The binder covers a mostly helical surface on the N-terminal MTTase domain of RimO, the ribosomal protein uS12 methylthiotransferase from Cytophaga hutchinsonii. Acidic, basic and hydrophobic side chains share this patch, and the binder, a nanobody, reaches it with all three CDR loops. The structures here are computed, so every binding effect is a prediction rather than a measurement.

Target sequence: TKVNIVTLGCSKNLVDSENLLTQLRGNGIEAEHESKNDNSNVVVINTCGFIDNAKQESIDTILRYIDAKENGLIDKIYVSGCLSQRYKDDMEREMPQVDAFFGSNELPAILKKFRA

Starting nanobody: EVQLVESGGGVVQPGGSLRLSCAASGFTFSVYAMYWYRQAAGIERELIASITRTGSTDYVDSVKGRFTISRDNSENTMYLQMNSLRAEDTGLYYCASSIIHLKEPPLPDMDYWGQGTLVTVSS

Predicted complex (target, then binder):
Amino acid sequence: TKVNIVTLGCSKNLVDSENLLTQLRGNGIEAEHESKNDNSNVVVINTCGFIDNAKQESIDTILRYIDAKENGLIDKIYVSGCLSQRYKDDMEREMPQVDAFFGSNELPAILKKFRA
Amino acid sequence: EVQLVESGGGVVQPGGSLRLSCAASGFTFSVYAMYWYRQAAGIERELIASITRTGSTDYVDSVKGRFTISRDNSENTMYLQMNSLRAEDTGLYYCASSIIHLKEPPLPDMDYWGQGTLVTVSS
Repeated sequence: TKVNIVTLGCSKNLVDSENLLTQLRGNGIEAEHESKNDNSNVVVINTCGFIDNAKQESIDTILRYIDAKENGLIDKIYVSGCLSQRYKDDMEREMPQVDAFFGSNELPAILKKFRA
Repeated sequence: EVQLVESGGGVVQPGGSLRLSCAASGFTFSVYAMYWYRQAAGIERELIASITRTGSTDYVDSVKGRFTISRDNSENTMYLQMNSLRAEDTGLYYCASSIIHLKEPPLPDMDYWGQGTLVTVSS
């Protein structure tokens, strides 16, 4: 399992992603932040949903990774952040290809996905 | 600048047809859900039809079977084909959009609104 963390929005989201990266690595999980490496099989997309441009960028990014999953390039998509927190039920309905949605403060729940 | 511009409204006899268009610019049309609302005099705007980014549609019961919402992502345009028009269909028709499809959206959750096009059904 190799995780790529993709960060959208403001510097606060960047800090949250770096904290997740540290926690993944501290639990023995191979992870990178903003990797261009095709070898990752899991993506965590840390979304921003506060302003319209950030919402659009977040949705665009999720859709690109859905295409990648449907083409066999990645295995799992996890989405976190405030867009996910605000619209979880609607996003689950519209994007069933995403494996799980998490809110902004759910770092422990994300880490549980990587425990066998 | 985001714009939604409705067109195609006019005066038509009962039983007639109209086709409304909503031309969009300033955002990535293909990833947005799109909606038609109407507002009769003295009444709040009501949702009448919606279409998801992938083309799934939903309608209020009063227009089912008579109205058809569709979209053309290559032209950044949404349509409403209105058949078998009735006097109660008279009103101002608005297009709206949201980045995530909302099944029964509160009006404040719409990202963008058009200015409206008037439809009058009268003998």

Numbering runs sequentially along each chain and follows no antibody scheme. Every replacement is in the binder.

## Mutant 1: Asp109Leu

Relative to the starting design, Asp109Leu is predicted to disfavor complex formation. In CDR3, Asp109 forms a salt bridge with target Arg86, which leucine cannot supply. The mutant has no reliably modeled pose, so that explanation is tentative.

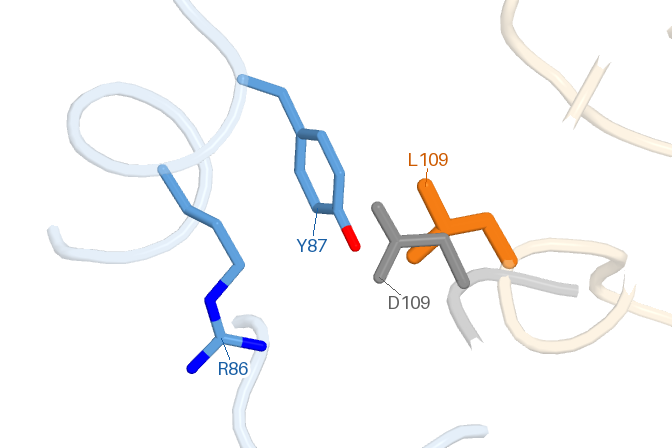
Asp109Leu is shown with the old side chain in gray, the new one in orange, and target Arg86 and Tyr87 in blue. Only one of the repeated predictions is pictured each time, with dashes for its possible hydrogen bonds; the text goes by what most predictions agree on, which may be fewer bonds.

## Mutant 2: Phe27Asn and His101Asn

When Phe27Asn and His101Asn enter the starting design, predicted binding declines. Beforehand, Phe27 in CDR1 grazes target Gln56, and His101 in CDR3 makes a backbone hydrogen bond to target Arg93. The mutant's placement is uncertain, and neither replacement can be blamed alone.

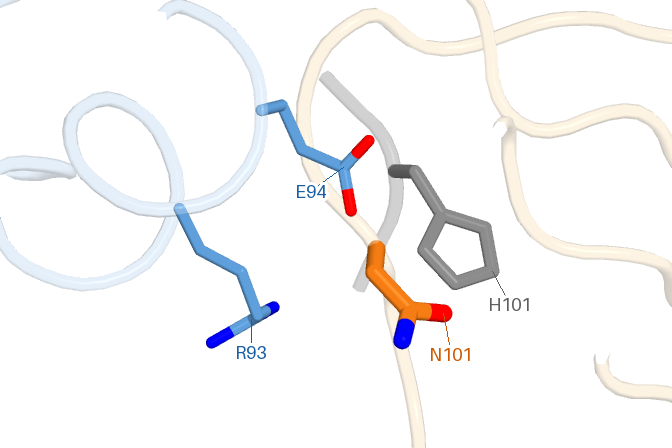
His101Asn is shown with target Arg93 and Glu94.

## Mutant 3: Ser56Arg

For Ser56Arg, the predicted outcome is a gain of affinity. This CDR2 serine has no lasting target contact, whereas the longer arginine forms a salt bridge with target Glu94. That attraction apparently outweighs repulsion from nearby target Arg93. The replacement is carried forward.

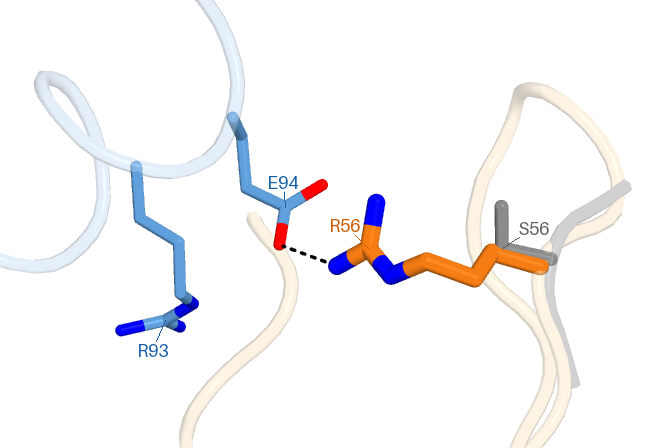
Ser56Arg is shown with target Arg93 and Glu94.

## Mutant 4: His101Thr and Asp109Trp

With His101Thr and Asp109Trp, we'd expect much weaker binding than for the best design so far. There, His101 rests against target Glu94 and keeps its backbone bond to Arg93, while Asp109 only brushes target Arg86. A branched threonine or bulky tryptophan might disturb CDR3, but there is no dependable pose to show how.

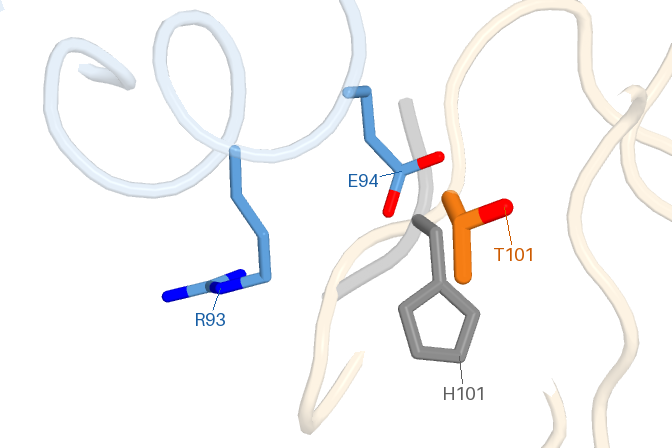
His101Thr appears beside target Arg93 and Glu94.

## Mutant 5: Val31Thr and Tyr32Arg

With Val31Thr and Tyr32Arg, predicted binding improves greatly over the best design so far. In CDR1, Thr31 retains valine's packing against target Leu63 and adds a hydrogen bond to Gln56. Arg32 trades tyrosine's packing on target Gln56 for a hydrogen bond, and forms a salt bridge with target Asp52.

Elsewhere, binder Ile99 gains contact with target Tyr87 and binder Ile100 with target Met95, although binder Thr28 loses its hydrogen bond to Gln56. Better polar pairing may seat the whole interface more snugly. Both replacements are kept, and their contributions cannot be separated here.

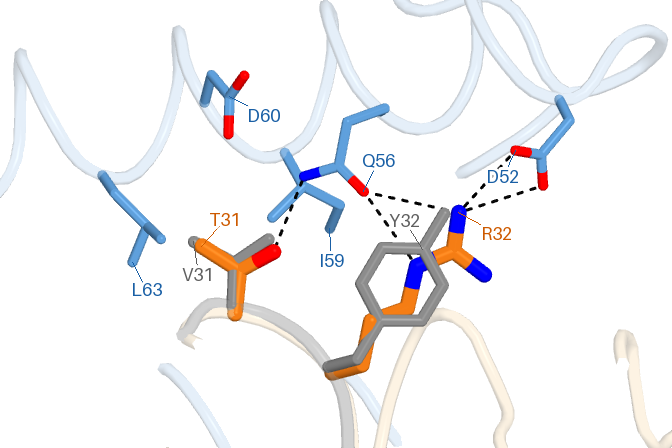
Val31Thr and Tyr32Arg are shown with target Asp52, Gln56, Ile59, Asp60 and Leu63.

## Mutant 6: Thr52Ser and Pro106Ser

Relative to the best design so far, Thr52Ser with Pro106Ser seems to favor complex formation in the model. Binder position 52 in CDR2 skims target Glu94 before and after, and position 106 in CDR3 makes no consistent contact, so local contacts do not explain the gain.

Elsewhere, binder Lys103 gains a backbone hydrogen bond to target Asp90, and binder Asp109 a hydrogen bond to target Tyr87, perhaps because CDR3 settles differently. Both replacements are carried forward.

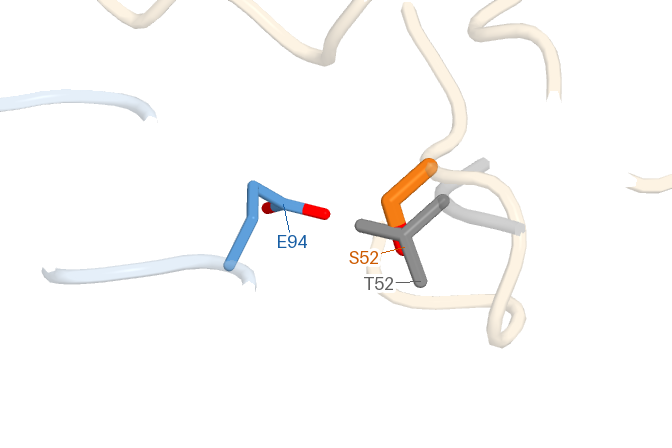
Thr52Ser is shown with target Glu94.

## Mutant 7: Ile99Pro and His101Gly

When Ile99Pro and His101Gly enter the best design so far, predicted binding declines sharply. Ile99 in CDR3 lies against target Lys55, Gln56, Ile59 and Tyr87, but proline reaches only Lys55. Gly101 keeps the backbone bond to target Arg93 while losing the packing on Glu94, and binder Tyr112 loses its hydrogen bond to target Asp52. Reduced packing and altered loop flexibility could both contribute.

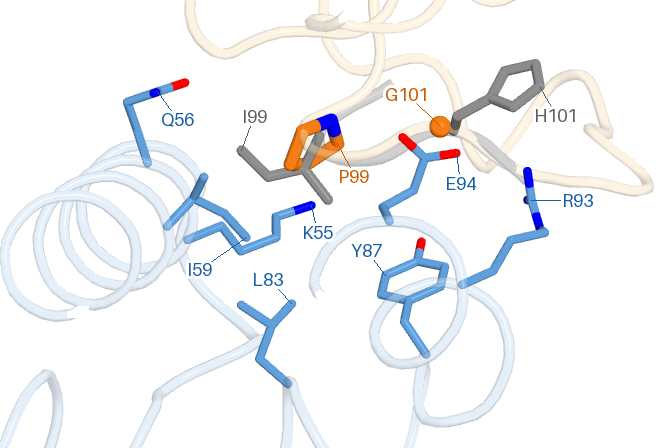
Ile99Pro and His101Gly are shown with target Lys55, Gln56, Ile59, Leu83, Tyr87, Arg93 and Glu94.

## Mutant 8: Arg53Glu

For Arg53Glu, the prediction is a loss of affinity. Arg53 in CDR2 leans on target Leu63 and holds target Glu94 through both a salt bridge and a hydrogen bond to its backbone. Glutamate gives these up and puts a negative charge near Glu94, probably adding repulsion.

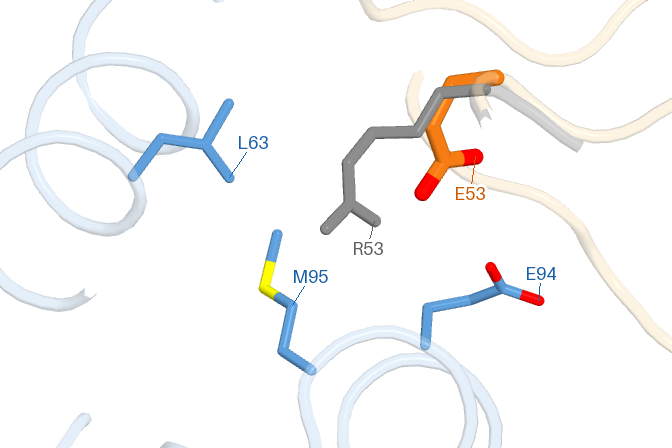
Arg53Glu is shown with target Leu63, Glu94 and Met95.

## Mutant 9: Arg53Ile

We'd expect Arg53Ile to bind more weakly than the best design so far. Isoleucine preserves contact with target Leu63 but cannot bond to Glu94. Since a neutral residue also falls short, arginine's polar interactions appear valuable in themselves.

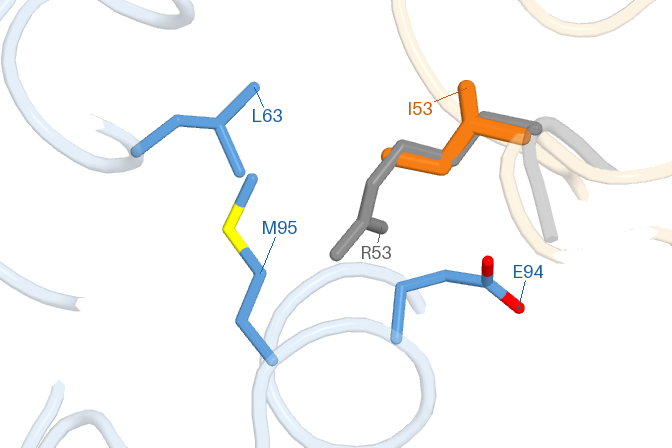
Arg53Ile appears beside target Leu63, Glu94 and Met95.

## Mutant 10: Arg32Leu

With Arg32Leu, predicted binding deteriorates greatly. In the best design so far, Arg32 hydrogen-bonds to target Gln56, which leucine hardly reaches. Binder Ile99 and Asp109 also lose their contacts with target Tyr87, and binder Tyr112 its bond to target Asp52. Arginine may therefore help position CDR3 as well.

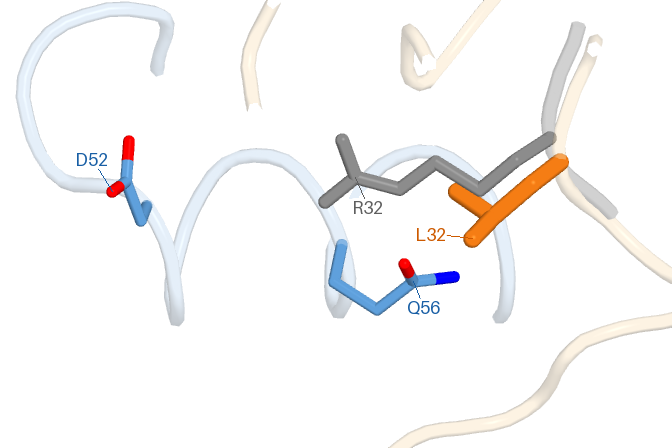
Arg32Leu is shown with target Asp52 and Gln56.

## Mutant 11: Lys103Gln

Lys103Gln seems to leave modeled complex formation essentially unaffected. The backbone hydrogen bond from this CDR3 position to target Asp90 survives. Glutamine adds packing and a hydrogen bond with target Arg93 without evident benefit, and the best design so far keeps lysine.

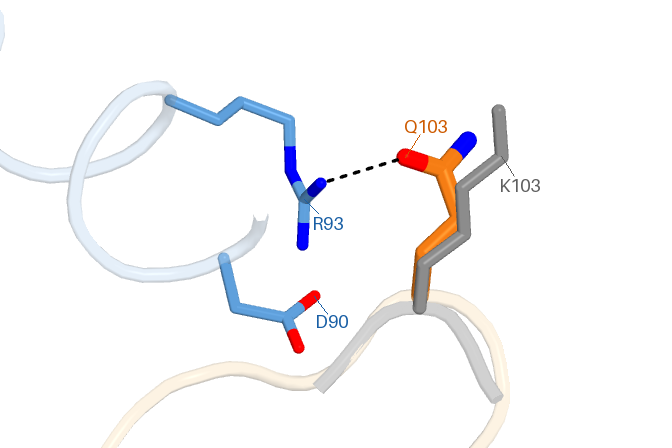
Lys103Gln is shown with target Asp90 and Arg93.

## Mutant 12: Ile99Thr

When Ile99Thr enters the best design so far, predicted binding declines. The smaller, more polar threonine still meets target Lys55 but loses Gln56, Ile59 and Tyr87. This isolated replacement suggests that isoleucine's nonpolar bulk helps span the patch.

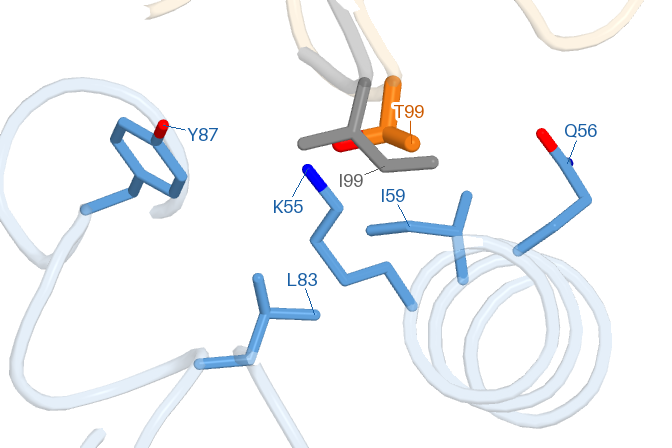
Ile99Thr is shown with target Lys55, Gln56, Ile59, Leu83 and Tyr87.

## Mutant 13: Ile99Arg and Pro108Arg

For Ile99Arg with Pro108Arg, the predicted outcome is a large loss of affinity. Arg99 retains target Gln56 and Ile59 and gains packing and a salt bridge with Asp60, but leaves Lys55 and Tyr87. Position 108 in CDR3 swaps a glancing contact with target Arg86 for one with Lys55.

Binder Asp111 gains a hydrogen bond to target Gln56, while binder Thr31 and Arg32 lose theirs, and Thr31 leaves target Leu63. The pair seems to shift the binder at CDR1's expense.

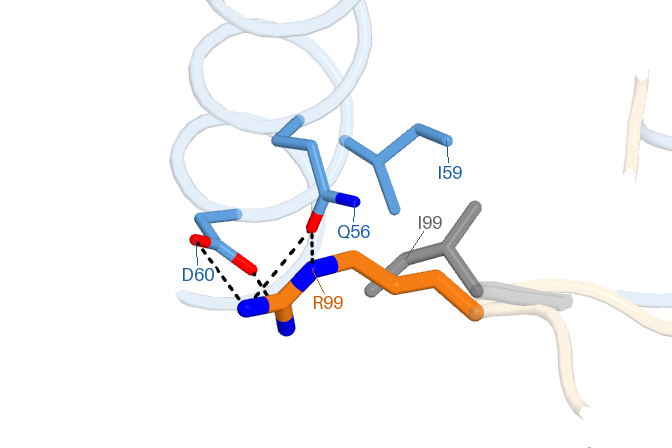
Ile99Arg is shown with target Gln56, Ile59 and Asp60, with the old binder laid onto the new pose.

## Mutant 14: Leu102Glu

For Leu102Glu, we'd expect far weaker binding than for the best design so far. Either side chain at this CDR3 position lies against target Tyr87 and Asp90, but glutamate brings a like charge to Asp90, a likely penalty. Binder Asp109 also loses its bond to Tyr87, and new packing of binder Ile100 against Asp90 does not compensate.

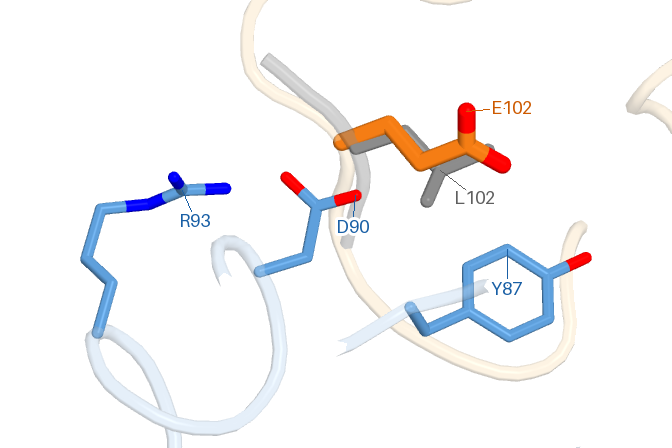
Leu102Glu is shown with target Tyr87, Asp90 and Arg93.

## Mutant 15: Lys103Glu

With Lys103Glu, predicted binding stays about level with the best design so far. Glutamate keeps the backbone bond to target Asp90 and adds packing and a salt bridge with target Arg93. Positive, neutral and negative side chains fare alike, suggesting that the backbone matters most here. Lysine stays.

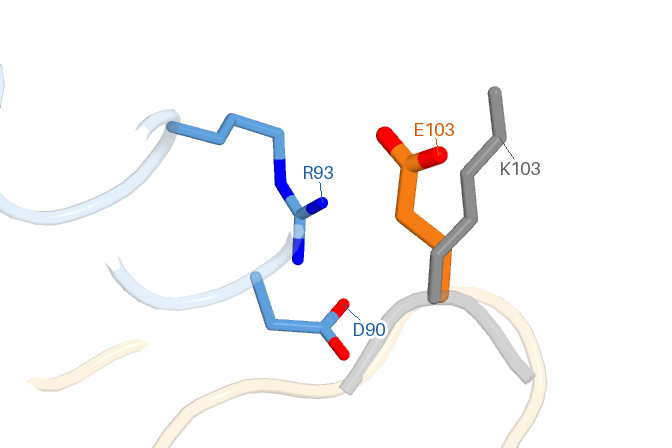
Lys103Glu appears beside target Asp90 and Arg93.

## Mutant 16: Arg32Ser and Asp111Pro

Relative to the best design so far, Arg32Ser with Asp111Pro is predicted to disfavor complex formation. Ser32 loses the bond to target Gln56. Pro111 in CDR3 removes a like charge near target Asp52, but also a salt bridge with target Lys55. Binder His101 gains a hydrogen bond to target Arg93, while binder Ile99 leaves target Tyr87. Either replacement could account for the decline.

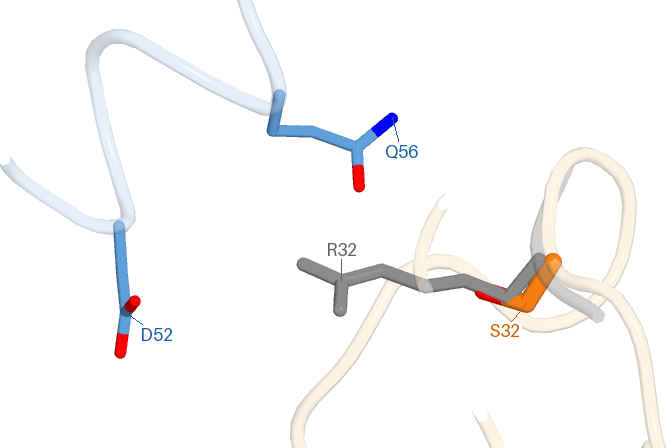
Arg32Ser is shown with target Asp52 and Gln56.

## The resulting design

The best design overall carries Val31Thr, Tyr32Arg, Thr52Ser, Ser56Arg and Pro106Ser. It is predicted to bind far better than the start, and its interface is modeled with confidence.

Final sequence: EVQLVESGGGVVQPGGSLRLSCAASGFTFSTRAMYWYRQAAGIERELIASISRTGRTDYVDSVKGRFTISRDNSENTMYLQMNSLRAEDTGLYYCASSIIHLKEPSLPDMDYWGQGTLVTVSS

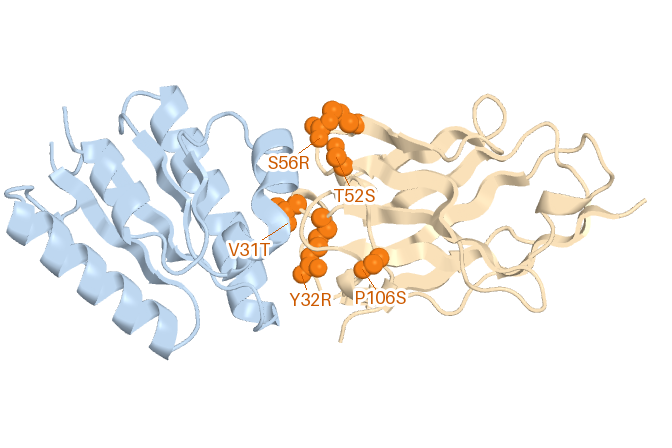
The whole final complex shows the target in pale blue, the binder in pale orange, and side chains that differ from the start as orange spheres.

## What this target wants

The predictions favor a nonpolar CDR3 center: binder Ile99 against target Ile59 and Tyr87, Ile100 against target Tyr87, Met91 and Met95, and Leu102 against target Tyr87 and Asp90. Around it, they favor hydrogen-bonding Thr31 and Arg32 facing target Gln56, and arginines at binder positions 53 and 56 facing target Glu94. Binder Asp109 is worth keeping near target Arg86 and Tyr87. Support for binder Ser52, His101, Ser106 and Asp111 comes only from paired replacements, while position 103 tolerates either charge.

The predictions argue against acidic side chains at binder positions 53 and 102, a smaller polar residue at 99, and aliphatic substitutes for the charged residues at 32, 53 and 109. They also give no reason to accept a new salt bridge at the cost of established packing and hydrogen bonds.